The target is a flavodoxin-like domain-containing protein.

Target sequence: MSTEIYYFSGTGNSLVTARNIAEKMNGKLISIPSVMDQESLKTNAEVIGIVFPVYYATNDCGIPLIIGRFIRKLENIGSKYLFAVCTSGYMSGETIENLSKLIQSRGAKLAAGFTVTMSNKILTKEKQYKMFNN

Starting nanobody (both chains are numbered sequentially, with no antibody scheme): QVQLAESGGGLVQPGGSLRLSCSASGGSLFLPEWGWYRQAPGKQRELVASIYYVVETTTNYADSVKGRFTISRDNVEKRVYLEMNNLKPEDTAVYYCNAERLDDEYWGQGTQVTVSS

The predicted pose of the binder on its target:
């Protein structure tokens, strides 16, 4: 089993978050800009984490454009366990839900989504593909 | 294809302890969600404990086992444990390991736990 944590960071908060997650999950930490020169991205990793800051170009999105381009370049996306973490100075709004829709349009599923509120570093689980029921 | 195998069941006196183990073989799939279920004769299978790991670890327990049972995961070996302490006759059942990934479920064949004097 191998895990790769891809990140995009404007102010450094997403890098710190991605580094901590990569350490906890024993995954490789990879800068998204560093791989965007490729026409397509091939990886043998089973687990892909995507870490990015909330960017509101409109109130309905929250997703930096480079994240959408990254998802489009990633090969064999439907077989990966995909999760996302977005960082925000306050609540992320609908960013994780919007990302889930984008990934679904590519024939894949966002298995889990989280928000880190940077003012107090609280991790909030926004989406889980399947939940345990008692 | 992923296959789950339980071990560690047996006969124990009331108040005793057992450690169940579950391992996965036959694949390289990431299995983020694991659970232990049990089924006593004439009863429905019930969730005993569950563990979920993506970014953070979350555990849940049936009320009847809280404080007595502990689920844990070996991240390296694709193995899950159930530590059962202060066992009671009503804990007697076949215990099943379960793992889930997206829409897929995997089950072991079960291991018998019997608590009797």
């Amino acid at each position: 089993m191998s895990t790769e944590i891809y990140y995009f960071s404007g102010t450094g908060n997403s890098l710190v978050t991605a580094r901590n997650i990569a350490e906890k999950m024993n995954g490789k930490l990879i800068s998204i800009p560093s791989v965007m020169d490729q026409e397509s991205l091939k990886t043998n990793a089973e687990v892909i984490g995507i870490v990015f800051p909330v960017y509101y170009a409109t109130n309905d999105c929250g997703i930096p454009l480079i994240i959408g381009r990254f998802i489009r370049k990633l090969e064999n996306i439907g077989s990966k366990y995909l999760f996302a973490v977005c960082t925000s100075g306050y609540m992320s709004g609908e960013t994780i839900e919007n990302l889930s829709k984008l990934i679904q349009s590519r024939g894949a599923k966002l298995a889990a989504g989280f928000t880190v509120t940077m003012s107090n570093k609280i991790l909030t689980k926004e989406k889980q593909y399947k939940m345990f029921n008692n | 294809q992923v296959q789950l195998a339980e071990s560690g069941g047996g006969l124990v006196q009331p108040g005793g302890s057992l450690r169940l183990s579950c391992s996965a073989s036959g694949g390289s799939l990431f299995l983020p969600e694991w659970g232990w279920y049990r089924q006593a004769p004439g009863k429905q299978r019930e969730l005993v404990a569950s563990i979920y790991y993506v970014v953070e670890t979350t555990t849940n327990y049936a009320d009847s086992v809280k404080g007595r049972f502990t689920i844990s995961r070996d991240n390296v070996e694709k193995r899950v444990y159930l530590e059962m302490n202060n066992l009671k006759p009503e804990d007697t059942a076949v215990y099943y390991c379960n793992a889930e990934r997206l829409d897929d479920e995997y089950w072991g064949q079960g291991t018998q736990v019997t608590v009797s004097s």

All structures and outcomes here come from computed predictions, and no affinity has been measured.

## Variant 1: P32F

The starting design is our template, the best design so far. Its Pro32, in CDR1, rests against Tyr81 on a target strand. With P32F, the predicted association with the target deteriorates. No reliable pose emerges, so we can only infer that phenylalanine is too bulky here or that the loop needs proline's constraint. Pro32 stays.

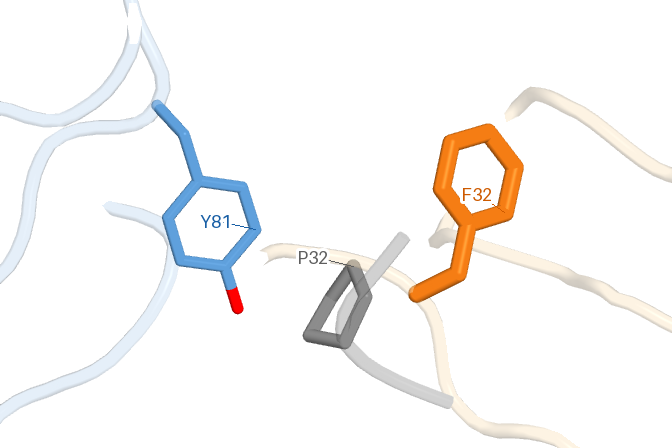
P32F laid onto the template's pose beside target Tyr81, with the old side chain gray, the new one orange and the target's residues blue. Dashes in these pictures mark polar contacts in a single prediction; the text counts only contacts that most of the models share.

## Variant 2: E56Y and L102R

In CDR2, Glu56 forms a salt bridge with target Lys24 and leans on Leu123, while Leu102 in CDR3 packs against target Tyr81 and Tyr129. With E56Y and L102R together, the modelled hold is neither tighter nor looser.

Tyr56 lies against Lys24 and Leu123, and Arg102 keeps the Tyr81 contact while hydrogen-bonding to the target backbone at Gly78 and Lys80. The new contacts may simply offset the lost ones. The template is unchanged.

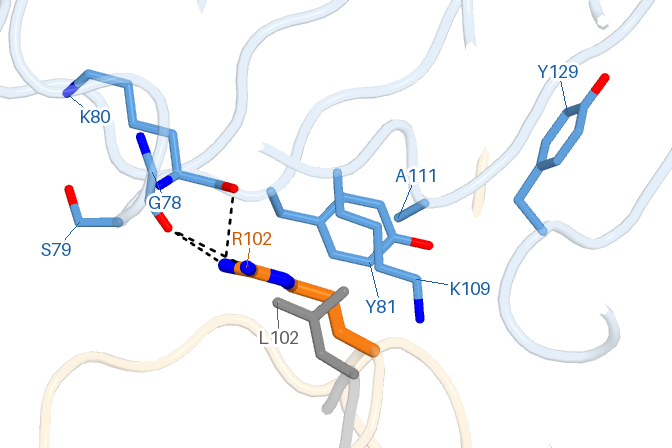
L102R among target residues including Gly78, Lys80, Tyr81 and Tyr129.

## Variant 3: Y52F

Tyr52 in CDR2 only grazes target Tyr81, Ala112, Lys125 and Gln128. Introduced into the template, Y52F produces a gain in predicted binding.

Phe52 settles against target Phe114 and Lys127, and binder Glu33 gains a salt bridge to Lys127, although binder Tyr53 lets go of target Lys24 and Met25, and Leu102 of Tyr81. Without its hydroxyl, the ring probably fits this largely nonpolar surface more easily. This variant becomes the template.

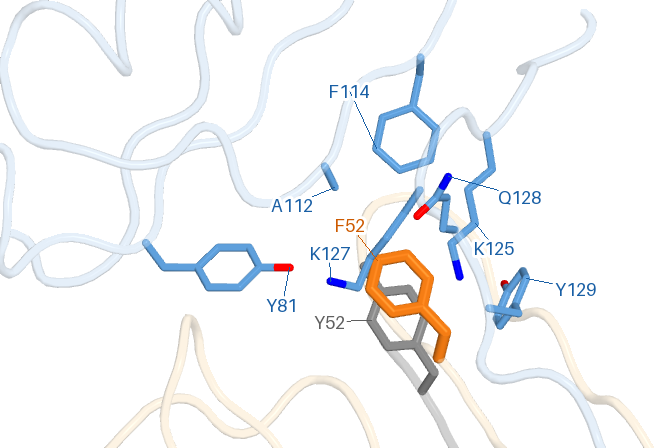
Y52F with nearby target residues, including Tyr81, Phe114, Lys127 and Gln128.

## Variant 4: E56S

In the new template, Glu56 merely brushes target Leu123 and Lys125. With E56S, the computed association seems to hold. Serine makes equally faint contact, with target Phe114 and Ile122, which suggests that the acid contributes little in this pose. The template keeps Glu56.

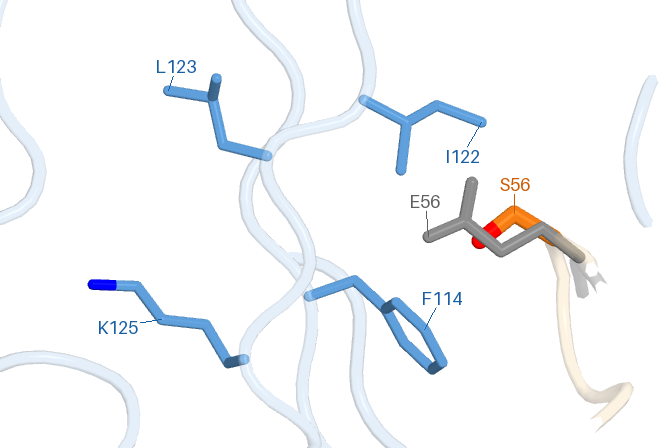
E56S near target Phe114, Ile122, Leu123 and Lys125.

## Variant 5: R101F

Arg101 in CDR3 makes a salt bridge with target Glu46 and a hydrogen bond to the backbone of Ser79. The change is R101F, and the predicted hold is far looser. The model finds no convincing pose. Phenylalanine can make neither polar interaction, and in this template nothing appears to compensate, so Arg101 stays.

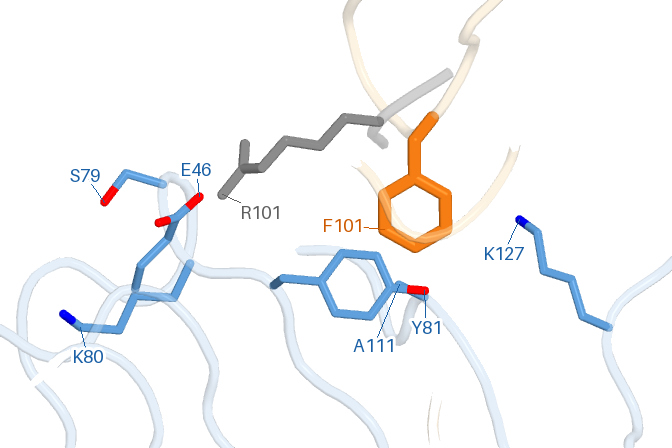
R101F laid onto the template's pose near target Glu46, Ser79 and Tyr81.

## Variant 6: E33W, R101K and L102Y

Glu33 in CDR1 pairs with target Lys127, Arg101 holds Glu46 and Ser79, and Leu102 has a backbone hydrogen bond to target Lys109. Together, E33W, R101K and L102Y produce a large loss in predicted binding, with no dependable pose. Losing a salt bridge while adding two bulky rings could explain it, but we cannot separate the three mutations. None is kept.

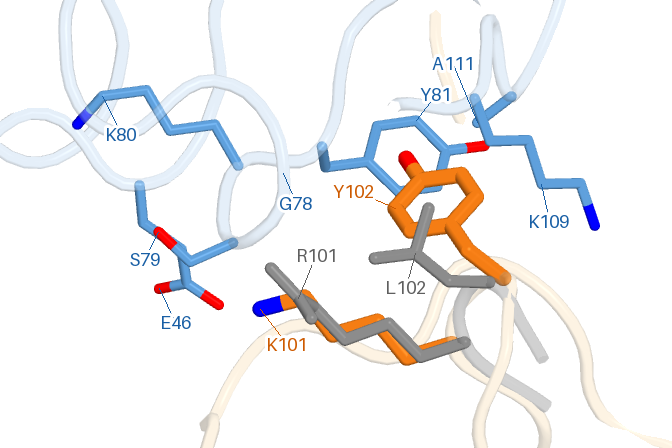
R101K and L102Y laid onto the template's pose near target Glu46, Ser79, Tyr81 and Lys109.

## Variant 7: L31F

Leu31 in CDR1 has no consistent contact with the target. With L31F, the modelled association deteriorates sharply, and the binder cannot be placed with confidence. Contacts do not explain this, though a larger side chain might disturb the loop as this template arranges it. Leu31 stays.

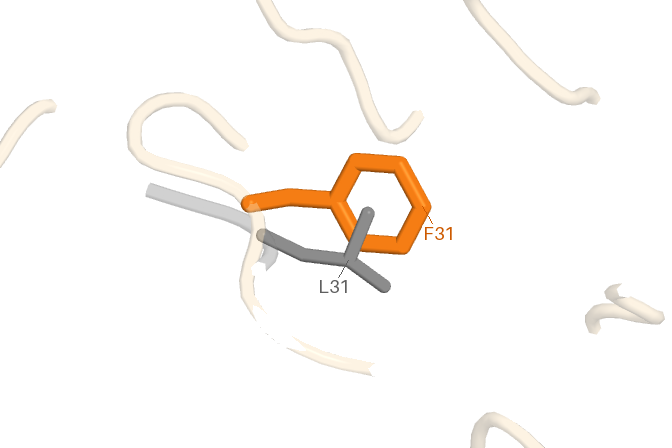
L31F laid onto the template's pose, with no target residue close enough to draw.

## Variant 8: V55T

Val55 in CDR2 sits in a hydrophobic patch formed by the target's helical Ile21 and strand residues Phe83, Phe114 and Leu123. On changing it with V55T, the predicted hold becomes much looser, and no trustworthy pose remains.

Threonine has nearly the shape of valine, so the likely problem is polarity. Burying a hydroxyl among these side chains would strip it of water without offering a hydrogen-bond partner. Val55 is retained.

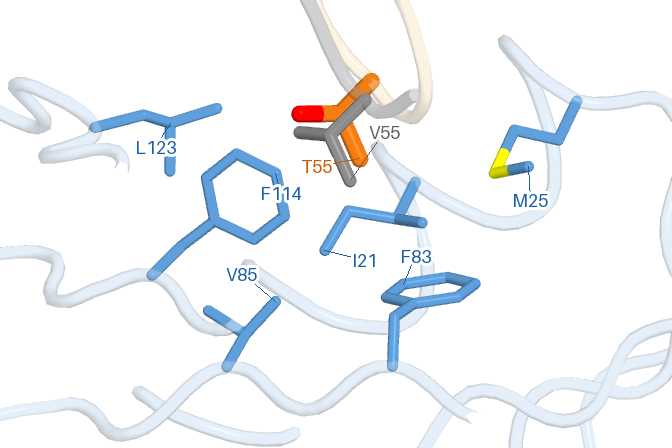
V55T laid onto the template's pose among target Ile21, Met25, Phe83, Val85, Phe114 and Leu123.

## Variant 9: L29K and Y53F

Leu29 in CDR1 just reaches target Glu46, and Tyr53 in CDR2 has no lasting contact. Introduced together, L29K and Y53F produce a gain in computed binding.

Neither new residue engages more than the old one, but the pose shifts. Binder Ser50 now meets target Phe132, Phe52 meets Gln128 and Leu102 returns to Tyr81, while the bridge from Glu33 to target Lys127 breaks. The benefit may come from this reseating, though we cannot assign it to either mutation. Both enter the template.

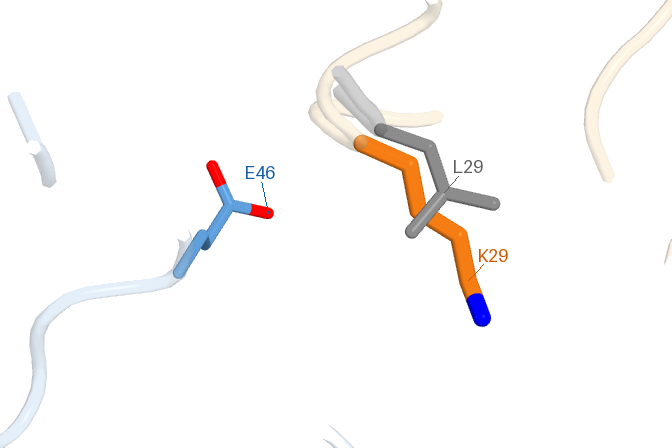
L29K beside target Glu46.

## Variant 10: S28R, L31F and R101F

Ser28 in CDR1 grazes target Glu46, Leu31 remains off the interface, and Arg101 now has only its hydrogen bond to the backbone of target Ser79. With S28R, L31F and R101F, the predicted association improves greatly.

Phe101 packs against target Glu46 and Tyr81, whereas Arg28 only skims Glu46 and Phe31 makes no stable contact. Binder Lys29 gains a contact with target Ser2 and a backbone hydrogen bond to Glu46, and Glu33 pairs with target Lys130. Meanwhile binder Phe30 leaves Tyr81, and Phe52 leaves Phe114 and Lys125.

L31F and R101F each did badly alone on the earlier template, so context matters. Arg101 had already lost its salt bridge here, perhaps making it cheaper to replace, but no single mutation can take the credit. All three are carried forward.

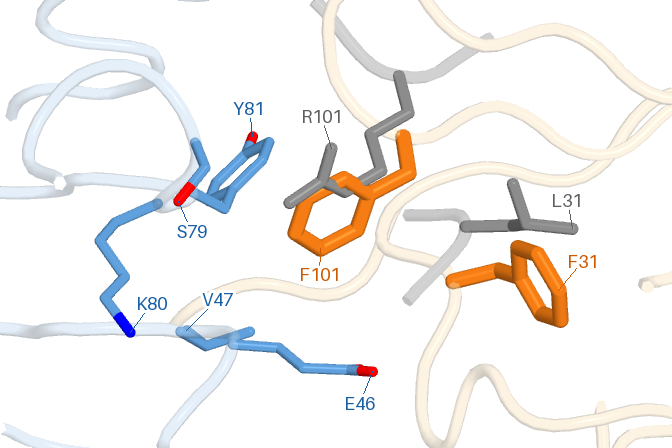
R101F and L31F, with target Glu46, Val47, Ser79, Lys80 and Tyr81.

## Variant 11: K29P, F101L and E105D

Lys29 contacts target Ser2 and Glu46, Phe101 lies on Glu46 and Tyr81, and Glu105 in CDR3 rests against target Phe132. With the changes K29P, F101L and E105D, the modelled hold is far looser and the pose is unresolved. Proline restricts the backbone and lacks an amide hydrogen, leucine removes a flat ring, and aspartate shortens the reach. Any of these could be responsible, and the template stands.

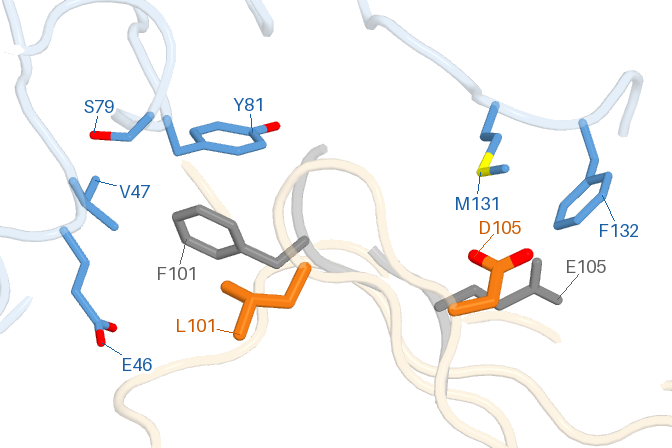
F101L and E105D laid onto the template's pose near target Glu46, Tyr81, Met131 and Phe132.

## Variant 12: F52V and L102S

Phe52 leans on target Gln128, and Leu102 on Tyr81. Introduced into the template, F52V and L102S produce a large loss in expected binding.

Val52 has no persistent contact, and Ser102 only brushes Tyr81 and its neighbors. The binder shifts, bringing Glu33 onto target Tyr81 and Phe30 onto Met1, but pulling Lys29 from target Ser2 and Glu46 and Phe30 from Val47. The two smaller side chains probably leave too little packing to maintain the pose. Neither is kept.

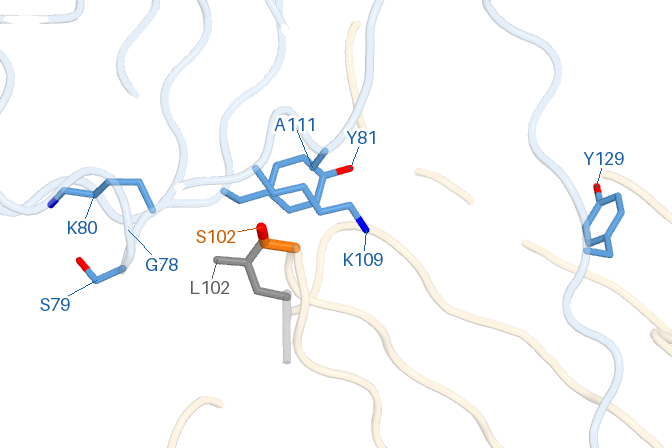
L102S near target Lys80, Tyr81, Lys109 and Ala111.

## Variant 13: F30I, F53G and F101L

Phe30 in CDR1 packs against target Met25 and Val47, Phe53 now also touches Met25, and Phe101 covers Glu46 and Tyr81. With F30I, F53G and F101L, the computed association deteriorates badly, leaving no credible pose. Removing three rings presumably costs much of the nonpolar contact, and glycine may loosen CDR2, but their shares are unknown. The template is unchanged.

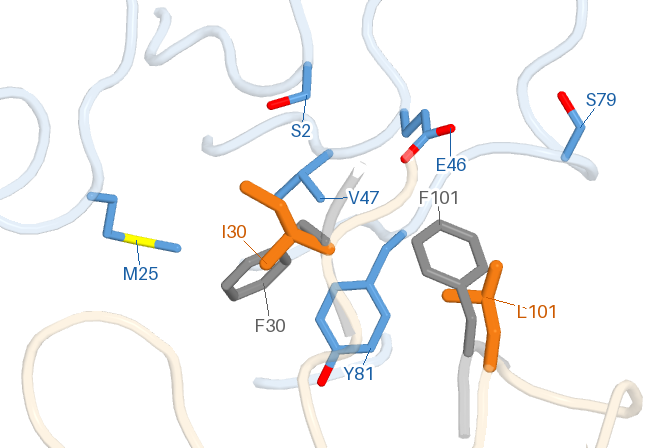
F30I and F101L laid onto the template's pose near target Met25, Glu46, Val47 and Tyr81.

## Variant 14: F30K and E56Y

Phe30 sits on target Met25 and Val47, while Glu56 now lies against target Phe114 and Leu123. The changes are F30K and E56Y, and the predicted hold is much looser, with no reliable placement. A charge against methionine and valine is the likelier culprit, since Tyr56 was tolerated in variant 2, although that was a different template and pairing. Both mutations are dropped.

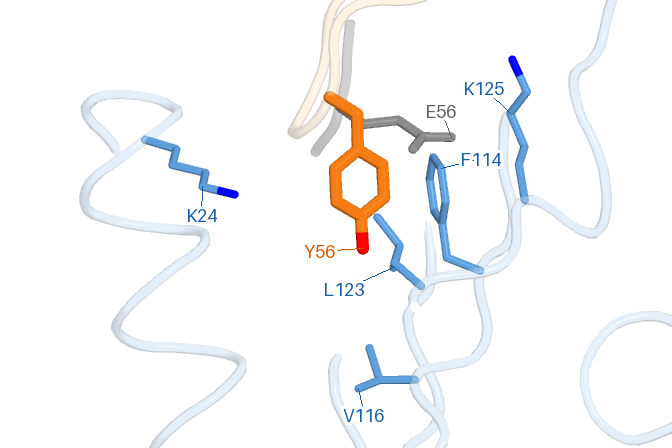
E56Y laid onto the template's pose near target Lys24, Phe114, Leu123 and Lys125.

## Variant 15: P32T

Pro32 still rests on target Tyr81. Introduced alone, P32T produces a large loss in modelled binding, and no pose can be trusted. Since a small polar residue and a large aromatic one both fare poorly here, size alone is an unlikely explanation. Proline probably both shapes CDR1 and presents a compact ring to the tyrosine, and it stays.

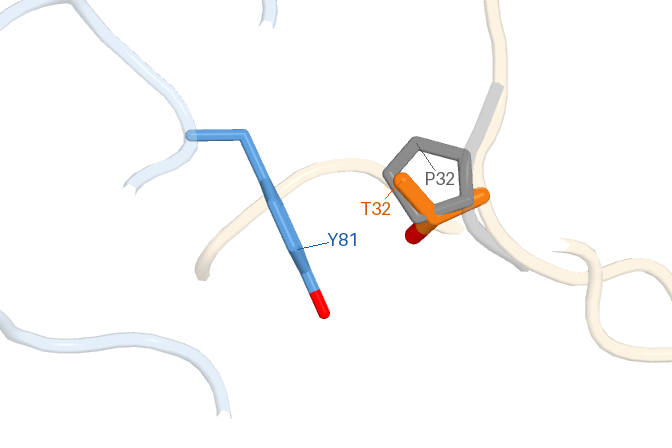
P32T beside target Tyr81.

## Variant 16: F101Y

Phe101 packs against target Glu46 and Tyr81. With F101Y, the predicted association deteriorates markedly.

Tyr101 still touches Tyr81 and adds hydrogen bonds to the target backbone at Glu46 and Tyr81. Binder Arg28 and Glu56 gain salt bridges to target Glu46 and Lys24, and Phe52 regains Phe114. However, Lys29 loses target Ser2, Glu33 loses Lys130 and Glu56 loses Phe114. These exchanges do not readily explain so large a drop, though accommodating the hydroxyl may unsettle the fit. Phe101 remains.

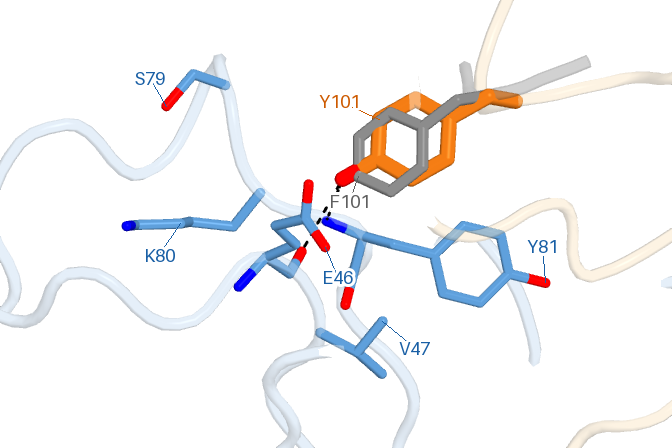
F101Y with target Glu46, Val47, Ser79, Lys80 and Tyr81.

## Variant 17: F30L and L102F

Phe30 contacts target Met25 and Val47, and Leu102 contacts Tyr81. After the changes F30L and L102F, the computed hold is far looser, without a convincing pose. Both positions remain hydrophobic, so shape may be at issue: leucine could underfill the first site, or phenylalanine crowd the second. Neither mutation is adopted.

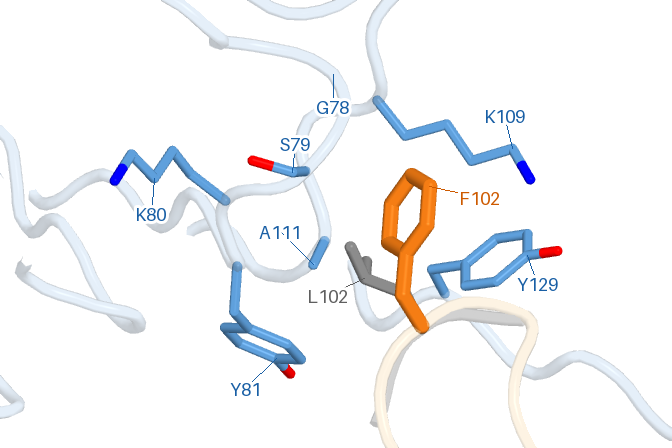
L102F laid onto the template's pose near target Lys80, Tyr81, Lys109 and Tyr129.

## The final design and what the target asks for

The best design is variant 10, carrying S28R, L29K, L31F, Y52F, Y53F and R101F. Its interface is modelled with confidence, and it is predicted to bind far better than the starting nanobody.

Final sequence: QVQLAESGGGLVQPGGSLRLSCSASGGRKFFPEWGWYRQAPGKQRELVASIFFVVETTTNYADSVKGRFTISRDNVEKRVYLEMNNLKPEDTAVYYCNAEFLDDEYWGQGTQVTVSS

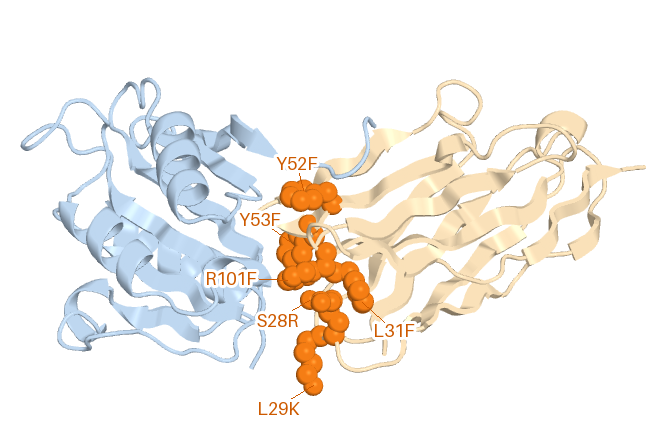
The final complex, with the target pale blue, the binder pale orange and the side chains that differ from the start as orange spheres.

The predictions favor close nonpolar packing on the target's strands and the adjoining helix. Target Tyr81 is the hub, contacted by binder Pro32, Val54, Phe101 and Leu102. Beside it, Val54 and Val55 cover target Phe83 and Phe114, with Val55 reaching Ile21 and Leu123, while Phe30 and Phe53 cover Met25. Single mutations argue most directly for proline at 32, a nonpolar side chain at 55, and phenylalanine over tyrosine at 52 and 101. The case for Phe30 and Leu102 is less direct, since they were only changed alongside other residues.

Around this core, the model pairs binder acids with target lysines, Glu33 with Lys130 and Asp103 with Lys109. Hydrogen bonds link binder Thr58 to target Lys125, Asp103 to Tyr129 and the Lys29 backbone to Glu46. Binder position 56 appears comparatively permissive, at least in the earlier templates.

The predictions discourage adding hydroxyls or charges to the hydrophobic core, shrinking several packing residues at once, and assuming that extra hydrogen bonds mean tighter binding. They also favor judging each mutation in its current template, since Phe31 and Phe101 each did poorly alone yet both belong to the best design.